# Side-chain replacements in a minibinder against a Rieske domain-containing protein

One phenylalanine stood apart at the binding site of this target, a Rieske domain-containing protein from Chitinophagaceae. It sat in a helix, while the rest of the site was made of strands and loops. All structures and binding outcomes described here were computational predictions, and none was measured experimentally.

Target sequence: MERRKFIVQTATPFLVFCAACSKSGNSTNSSSVDFTIDITNTITTPGSSITRDGVIVVRVNAQNTNSSFIAFQVECTHAANPIVWNQSAQQFNCNLHGSVFSITGAVINGPANRPLKAFNLSLTGNNLRVTG

Starting binder, 87 residues: GPPTIERLSVRYNRRGNFYLKLRYKNADGDYIQYNIQRRRRRRNERRIRRIIRLFRRYRRLYRRRGSRRVLIRLLRRIIRLVERIAA

Here is the predicted structure of the unmutated complex.
Amino acid sequence: MERRKFIVQTATPFLVFCAACSKSGNSTNSSSVDFTIDITNTITTPGSSITRDGVIVVRVNAQNTNSSFIAFQVECTHAANPIVWNQSAQQFNCNLHGSVFSITGAVINGPANRPLKAFNLSLTGNNLRVTG
Amino acid sequence: GPPTIERLSVRYNRRGNFYLKLRYKNADGDYIQYNIQRRRRRRNERRIRRIIRLFRRYRRLYRRRGSRRVLIRLLRRIIRLVERIAA
């Protein structure tokens, strides 16, 4: 049987913004993350993910517990390219320069040399809260 | 912004599996991605063919700046089929 590949892409360019300005604020100019996902209609299958507010949240198994999800910064720590989850390999890949990160965010393969920032997850019923 | 499909791909290997990837941007601007590996079963083959037909309609309508409501409806149908394959 012949191999078949069907790829179609209608993407707008992915914007990597740096809100730039200086980060030195005196009050809480925090860029902290706080959002909630309804897991009954989002990331419902193992290996599926959602990226919001610079965070990638992945469902790693079919259970509905805190340990069924992981959350990390979406930008590779080497260059700001978005990472992608590979469910079969249980790891993140950066397509730009080939960095690889573990399910815990640790560097498996460079050129990245810092782990991914992890975010906190709290599942209450079907609401997955992401903070960090 | 309007929900848009960023990537849809289907690949087959010689061991009878297929790999289905769907990445789309939802109305809130979030990126949603599915990466599915399954056996080539007759039921899944029918679902994949329907996904491809729906995506071709989606792509034609999208290129001609067609109705947002119809684009959303087509995307929802594609997502439901993808989720059925993943179940």

The starting binder paired its first strand with target R4, F6 and V8, and its third strand with target S49 and T51. Its first helix lay against target F6 and V8, and its second reached target T44 and T45. The helical phenylalanine was target F14. Below, residues belong to the binder unless assigned to the target.

## 1. R11T

R11T, in the first strand, left the mutant about level with the starting design in silico. Arginine had rested against target K5, bringing like charges together. Threonine kept the contact without the charge, so that repulsion apparently cost little. The starting design remained the running best.

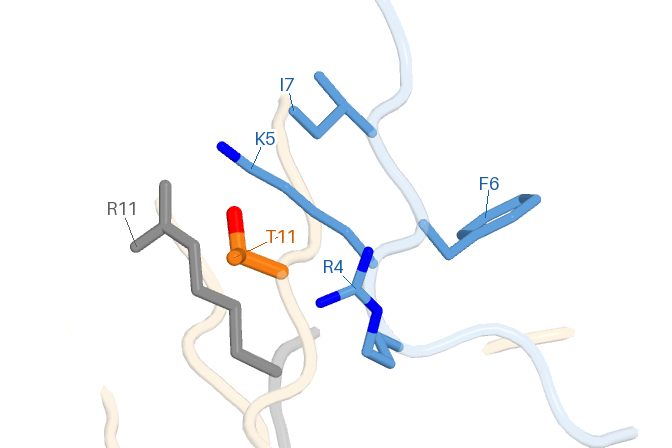
R11T beside target R4, K5, F6 and I7, with the old side chain in gray, the new one in orange and target residues in blue. Throughout, dashed lines are the polar contacts of just the one model drawn; the text follows the consensus of the predictions, so the two can differ.

## 2. I5D, L8R and Y12F

The calculation strongly disfavored the first-strand combination of I5D, L8R and Y12F, and it was dropped. I5, L8 and Y12 had made backbone hydrogen bonds to target T10, V8 and R4, respectively, and Y12 had also leaned on target R4. The mutant could not be placed reliably. Charges at formerly hydrophobic positions may have unsettled the strand, but no replacement was tested alone.

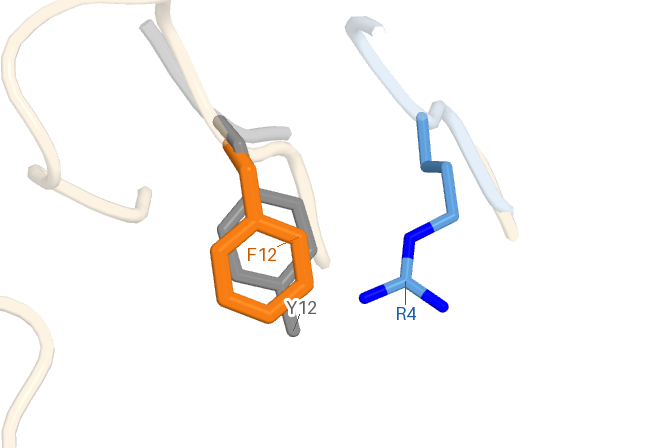
Y12F near target R4, with the mutant laid onto the earlier design's pose.

## 3. R23F

With R23F in the second strand, the calculation had no real preference. Neither arginine nor phenylalanine held a lasting contact with the target, so the aromatic ring gained no partner. Elsewhere, R11 came away from target K5. The running best was unchanged.

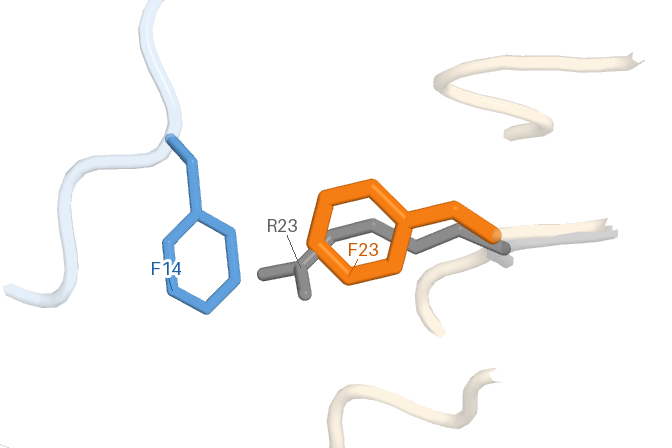
R23F and target F14.

## 4. D30E

D30E, in the third strand, underperformed badly in silico. Aspartate had lain against target I50 and R52, forming a salt bridge with the arginine. Glutamate preserved the charge, yet no dependable binding arrangement emerged. Its extra methylene may have put the carboxylate out of position, suggesting that length mattered as well as charge. D30 was retained.

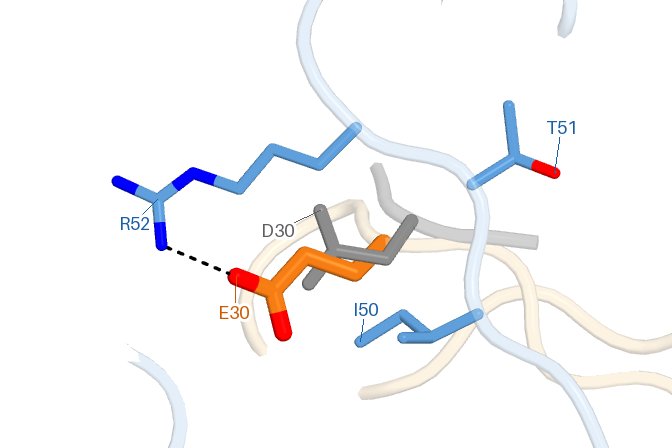
D30E beside target I50, T51 and R52.

## 5. I5M, E6I and D30Y

A mutant carrying I5M, E6I and D30Y was disfavored by the calculation and set aside. In the first strand, I5 had bonded through its backbone to target T10, while E6 had only grazed target Q9 and T10. The mutant's placement was uncertain. Tyrosine could not reproduce the D30 salt bridge to target R52, a plausible cause, although the other replacements may have contributed.

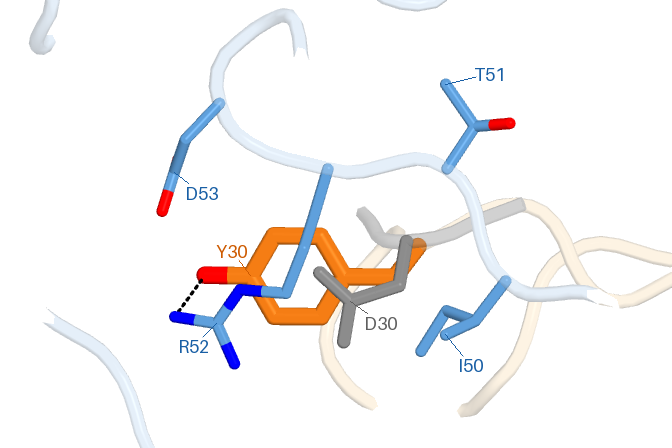
D30Y beside target I50, T51, R52 and D53.

## 6. E6D

Shortening a first-strand acid through E6D made little difference in silico. Glutamate had skimmed target Q9 and T10. Aspartate brushed those and target V8, T12 and L15, but engaged none firmly. Acid length seemed unimportant at such a loose contact, and the replacement was not kept.

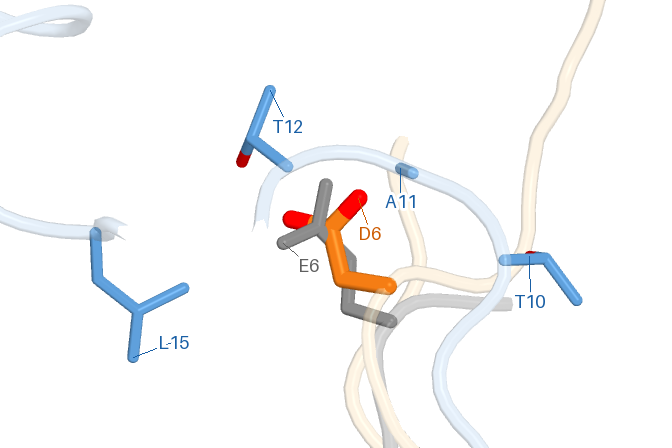
E6D near target T10, A11, T12 and L15.

## 7. R23L

R23L outperformed the running best in silico. Where arginine had found no stable partner, leucine packed from the second strand against target F17. An aliphatic side chain suits the face of an aromatic ring, but phenylalanine at position 23 had brought no gain, so shape probably mattered along with hydrophobicity. This mutant became the running best.

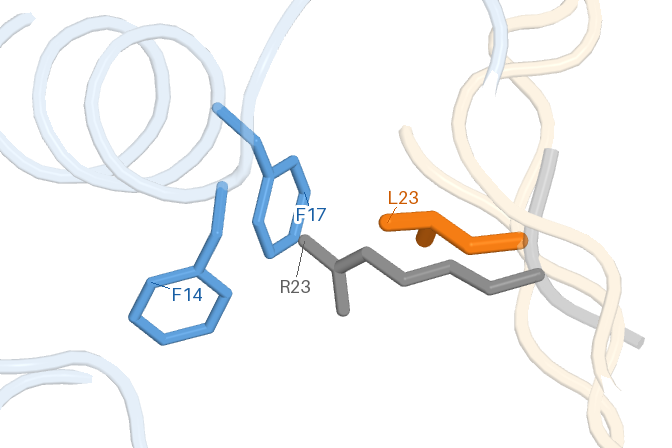
R23L with target F14 and F17.

## 8. G1S

The calculation was indifferent to G1S, at the binder's N terminus. Neither glycine nor serine kept in touch with the target, leaving the added hydroxyl with no evident job at the interface. Glycine stayed.

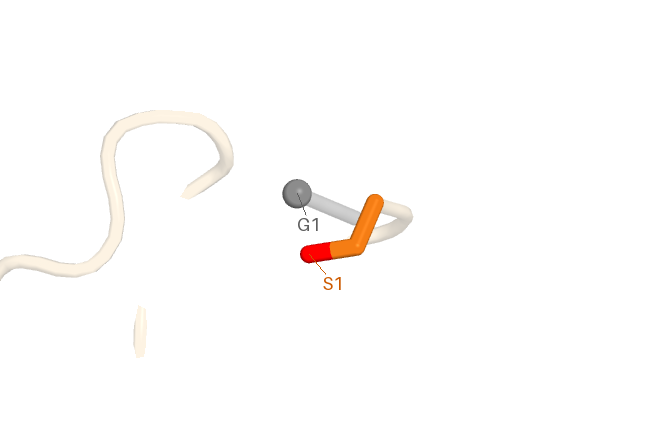
G1S, with no target residue close enough to be drawn.

## 9. E45M

E45M, in the first helix, performed much like the running best in silico. Glutamate had no persistent target contact in that design, and methionine made none either. Trading charge for hydrophobicity offered no apparent benefit without a surface to cover, and E45 was retained.

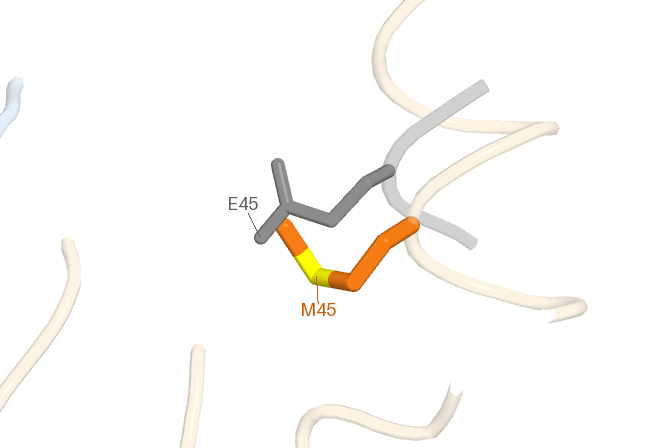
E45M, with no target residue near enough to be shown.

## 10. V10I, R40A and V82I

Together, V10I, R40A and V82I were strongly favored by the calculation, and all were carried into the new running best. In the first strand, isoleucine preserved valine's backbone hydrogen bond with target F6 and added packing against that residue, plausibly through its extra carbon. Position 40, in a loop, and position 82, in the second helix, had no consistent target contact before or after.

Meanwhile, Y34 gained hydrogen bonds to target T44 and to the backbone of target I43 and T44. The improvement could not be assigned to any one replacement.

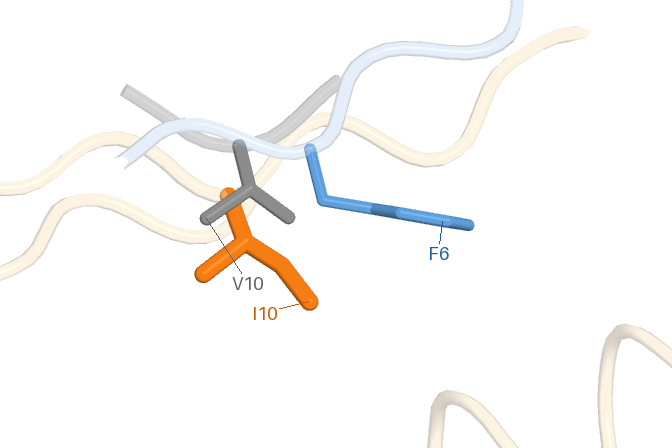
V10I beside target F6.

## 11. Y34F

Y34F, in the third strand, underperformed by a wide margin in silico and was rejected. Phenylalanine still packed against target T45 and S48, but the hydrogen bonds to target I43 and T44 were gone. E83 also stopped packing against target T44, and a new bond from N35 to the backbone of target W85 did not compensate. Because only a hydroxyl had been removed, that group appeared to anchor the binder to this polar loop.

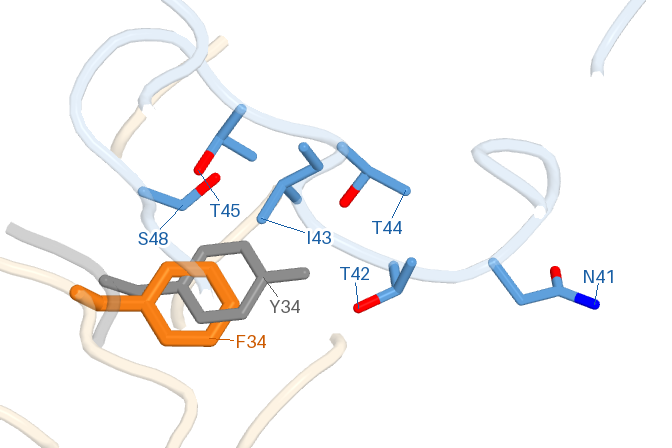
Y34F among target N41, T42, I43, T44, T45 and S48.

## 12. R7V, Y31M and N35S

R7V, Y31M and N35S in combination were heavily disfavored by the calculation and were not kept. In the first strand, R7 had lightly touched target I7, V8 and Q9. In the third, N35 had brushed target P46, G47 and W85, while Y31 had packed against target F14 and paired with the backbone of target T51. The mutant had no trustworthy docked position. Losing the aromatic contact was a reasonable suspect, but Y31M was never isolated.

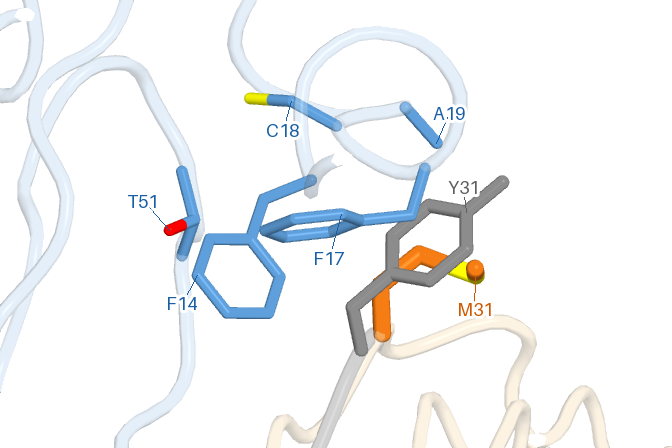
Y31M near target F14, F17, C18, A19 and T51.

## 13. F55L, R59K and E83S

The mutant with F55L, R59K and E83S underperformed in silico, so the running best stood. In the first helix, leucine lost phenylalanine's contacts with target F6 and V8, and lysine remained as peripheral as arginine had been. In the second helix, serine kept the hydrogen bond to target T44 but lost the packing.

L8 gained packing against target V8, but I10 no longer packed against target F6, and Y12 let go of target R4. The smaller side chains may have left the interface underfilled, though their effects could not be separated.

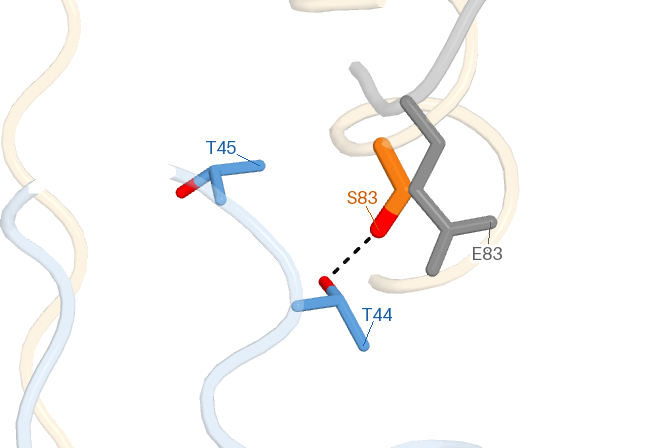
E83S beside target T44 and T45.

## 14. Q33G

The calculation strongly disfavored Q33G, in the third strand. Glycine maintained the backbone hydrogen bond with target S49, so the local contact did not explain the result. Elsewhere, I10 lost its packing against target F6, Y12 its bond with target R4, and Y34 its bond to target I43, while N35 bonded to the backbone of target W85. Glycine's flexibility may have loosened the sheet that positioned these residues. Q33 was retained.

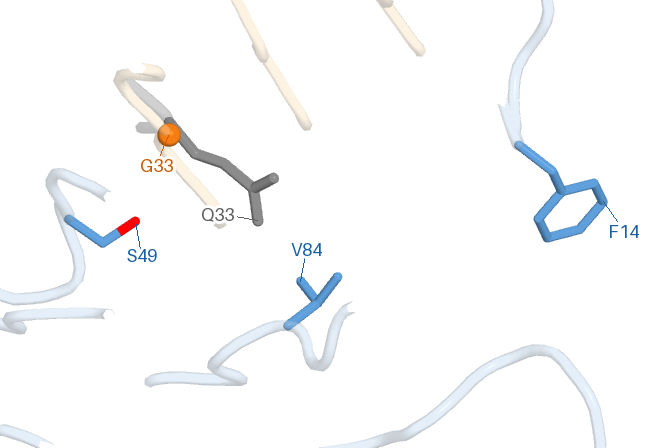
Q33G with target F14, S49 and V84.

## 15. E6Q, Y34F and F55V

Combining E6Q, Y34F and F55V gave a mutant that greatly underperformed in silico and was discarded. Glutamine kept the backbone pairing that E6 now made with target T10 and added further hydrogen bonding there. F34 again lacked the bonds to target I43 and T44, and the short V55 touched target V8 but no longer target F6. The binder shifted on the target, and N35 again bonded to target W85. Y34F alone had caused a large drop, so the roles of the others stayed unclear.

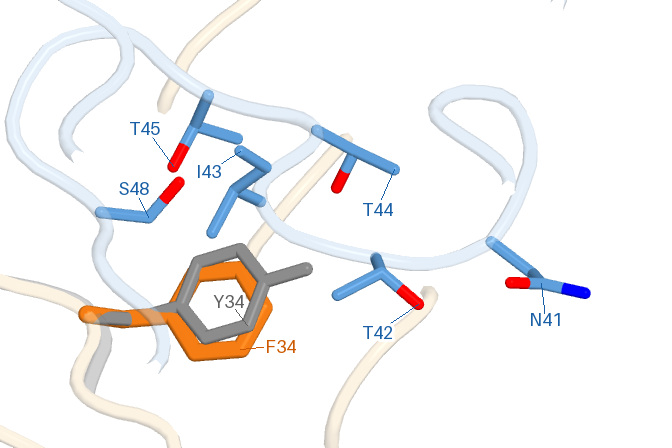
Y34F with target N41, T42, I43, T44, T45 and S48.

## 16. F55M

F55M, in the first helix, roughly matched the running best in silico. Methionine preserved the packing against target F6 and V8, which neither leucine nor valine had fully done in their combined mutants. Reach therefore seemed more relevant than aromaticity. New contacts from S9, R56 and Y62 to target I7, F6 and T10, respectively, brought no clear gain, and F55 stayed.

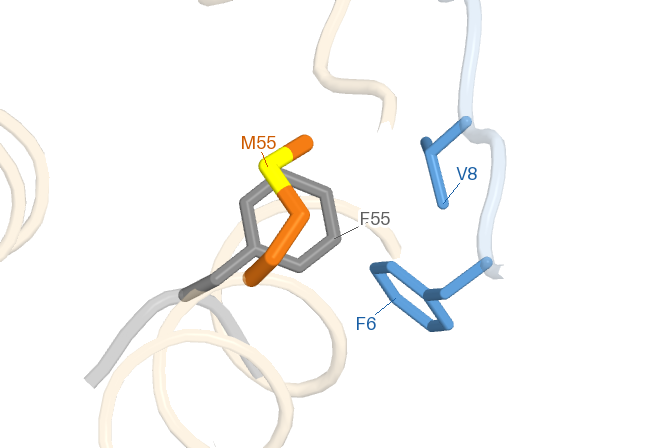
F55M beside target F6 and V8.

## 17. R59E

The charge reversal R59E, also in the first helix, was neither favored nor disfavored by the calculation. Arginine had only skimmed target V8, and glutamate made no lasting contact. Y12 lost its backbone bond with target R4 without an evident penalty. Charge at position 59 appeared to matter little, and the replacement was not adopted.

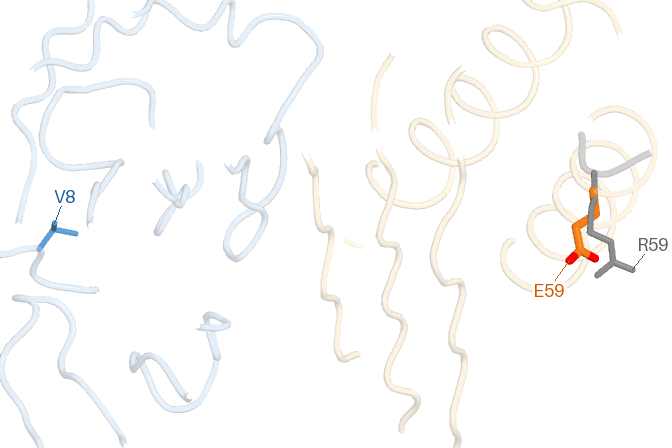
R59E near target V8.

## What the predictions favored for this target

The best design was mutant 10, carrying V10I, R23L, R40A and V82I. It far outperformed the starting design in silico, and its interface was predicted with confidence.

Final binder: GPPTIERLSIRYNRRGNFYLKLLYKNADGDYIQYNIQRRARRRNERRIRRIIRLFRRYRRLYRRRGSRRVLIRLLRRIIRLIERIAA

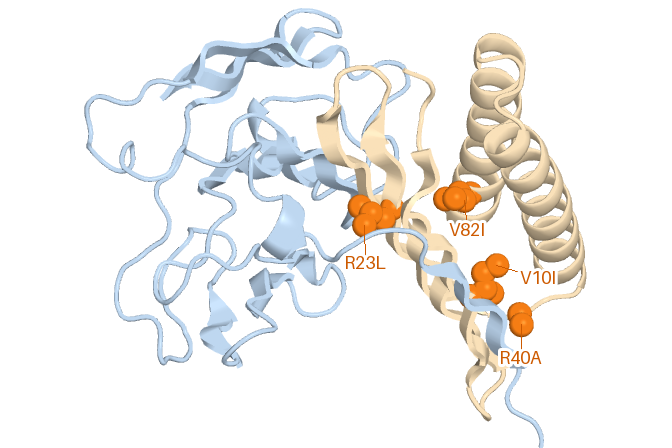
The final complex, with the target in pale blue, the binder in pale orange and side chains that differ from the start as orange spheres.

The predictions favored backbone pairing along two target strands, with hydrophobic cover over target F6 and V8. L8, I10, I52 and F55 supplied that cover, and position 55 appeared to need the reach of phenylalanine or methionine. Y31 packed against target F14. Leucine was preferred at position 23, although its contact with target F17 was not a steady feature of the final model.

The clearest polar preferences were a short acid at position 30, facing target R52, and tyrosine at position 34, bonding to target I43 and T44. E83 and A86 supported the same target loop. E45 formed a salt bridge with target R4 in the final model, but its value there was untested.

The calculation argued against lengthening D30, removing the Y34 hydroxyl or placing glycine at position 33. Loading the first strand with new charges and shrinking position 55 also looked risky, though only from combined replacements. The single replacements tried at positions 1, 6, 11, 45 and 59 left predicted binding essentially unchanged.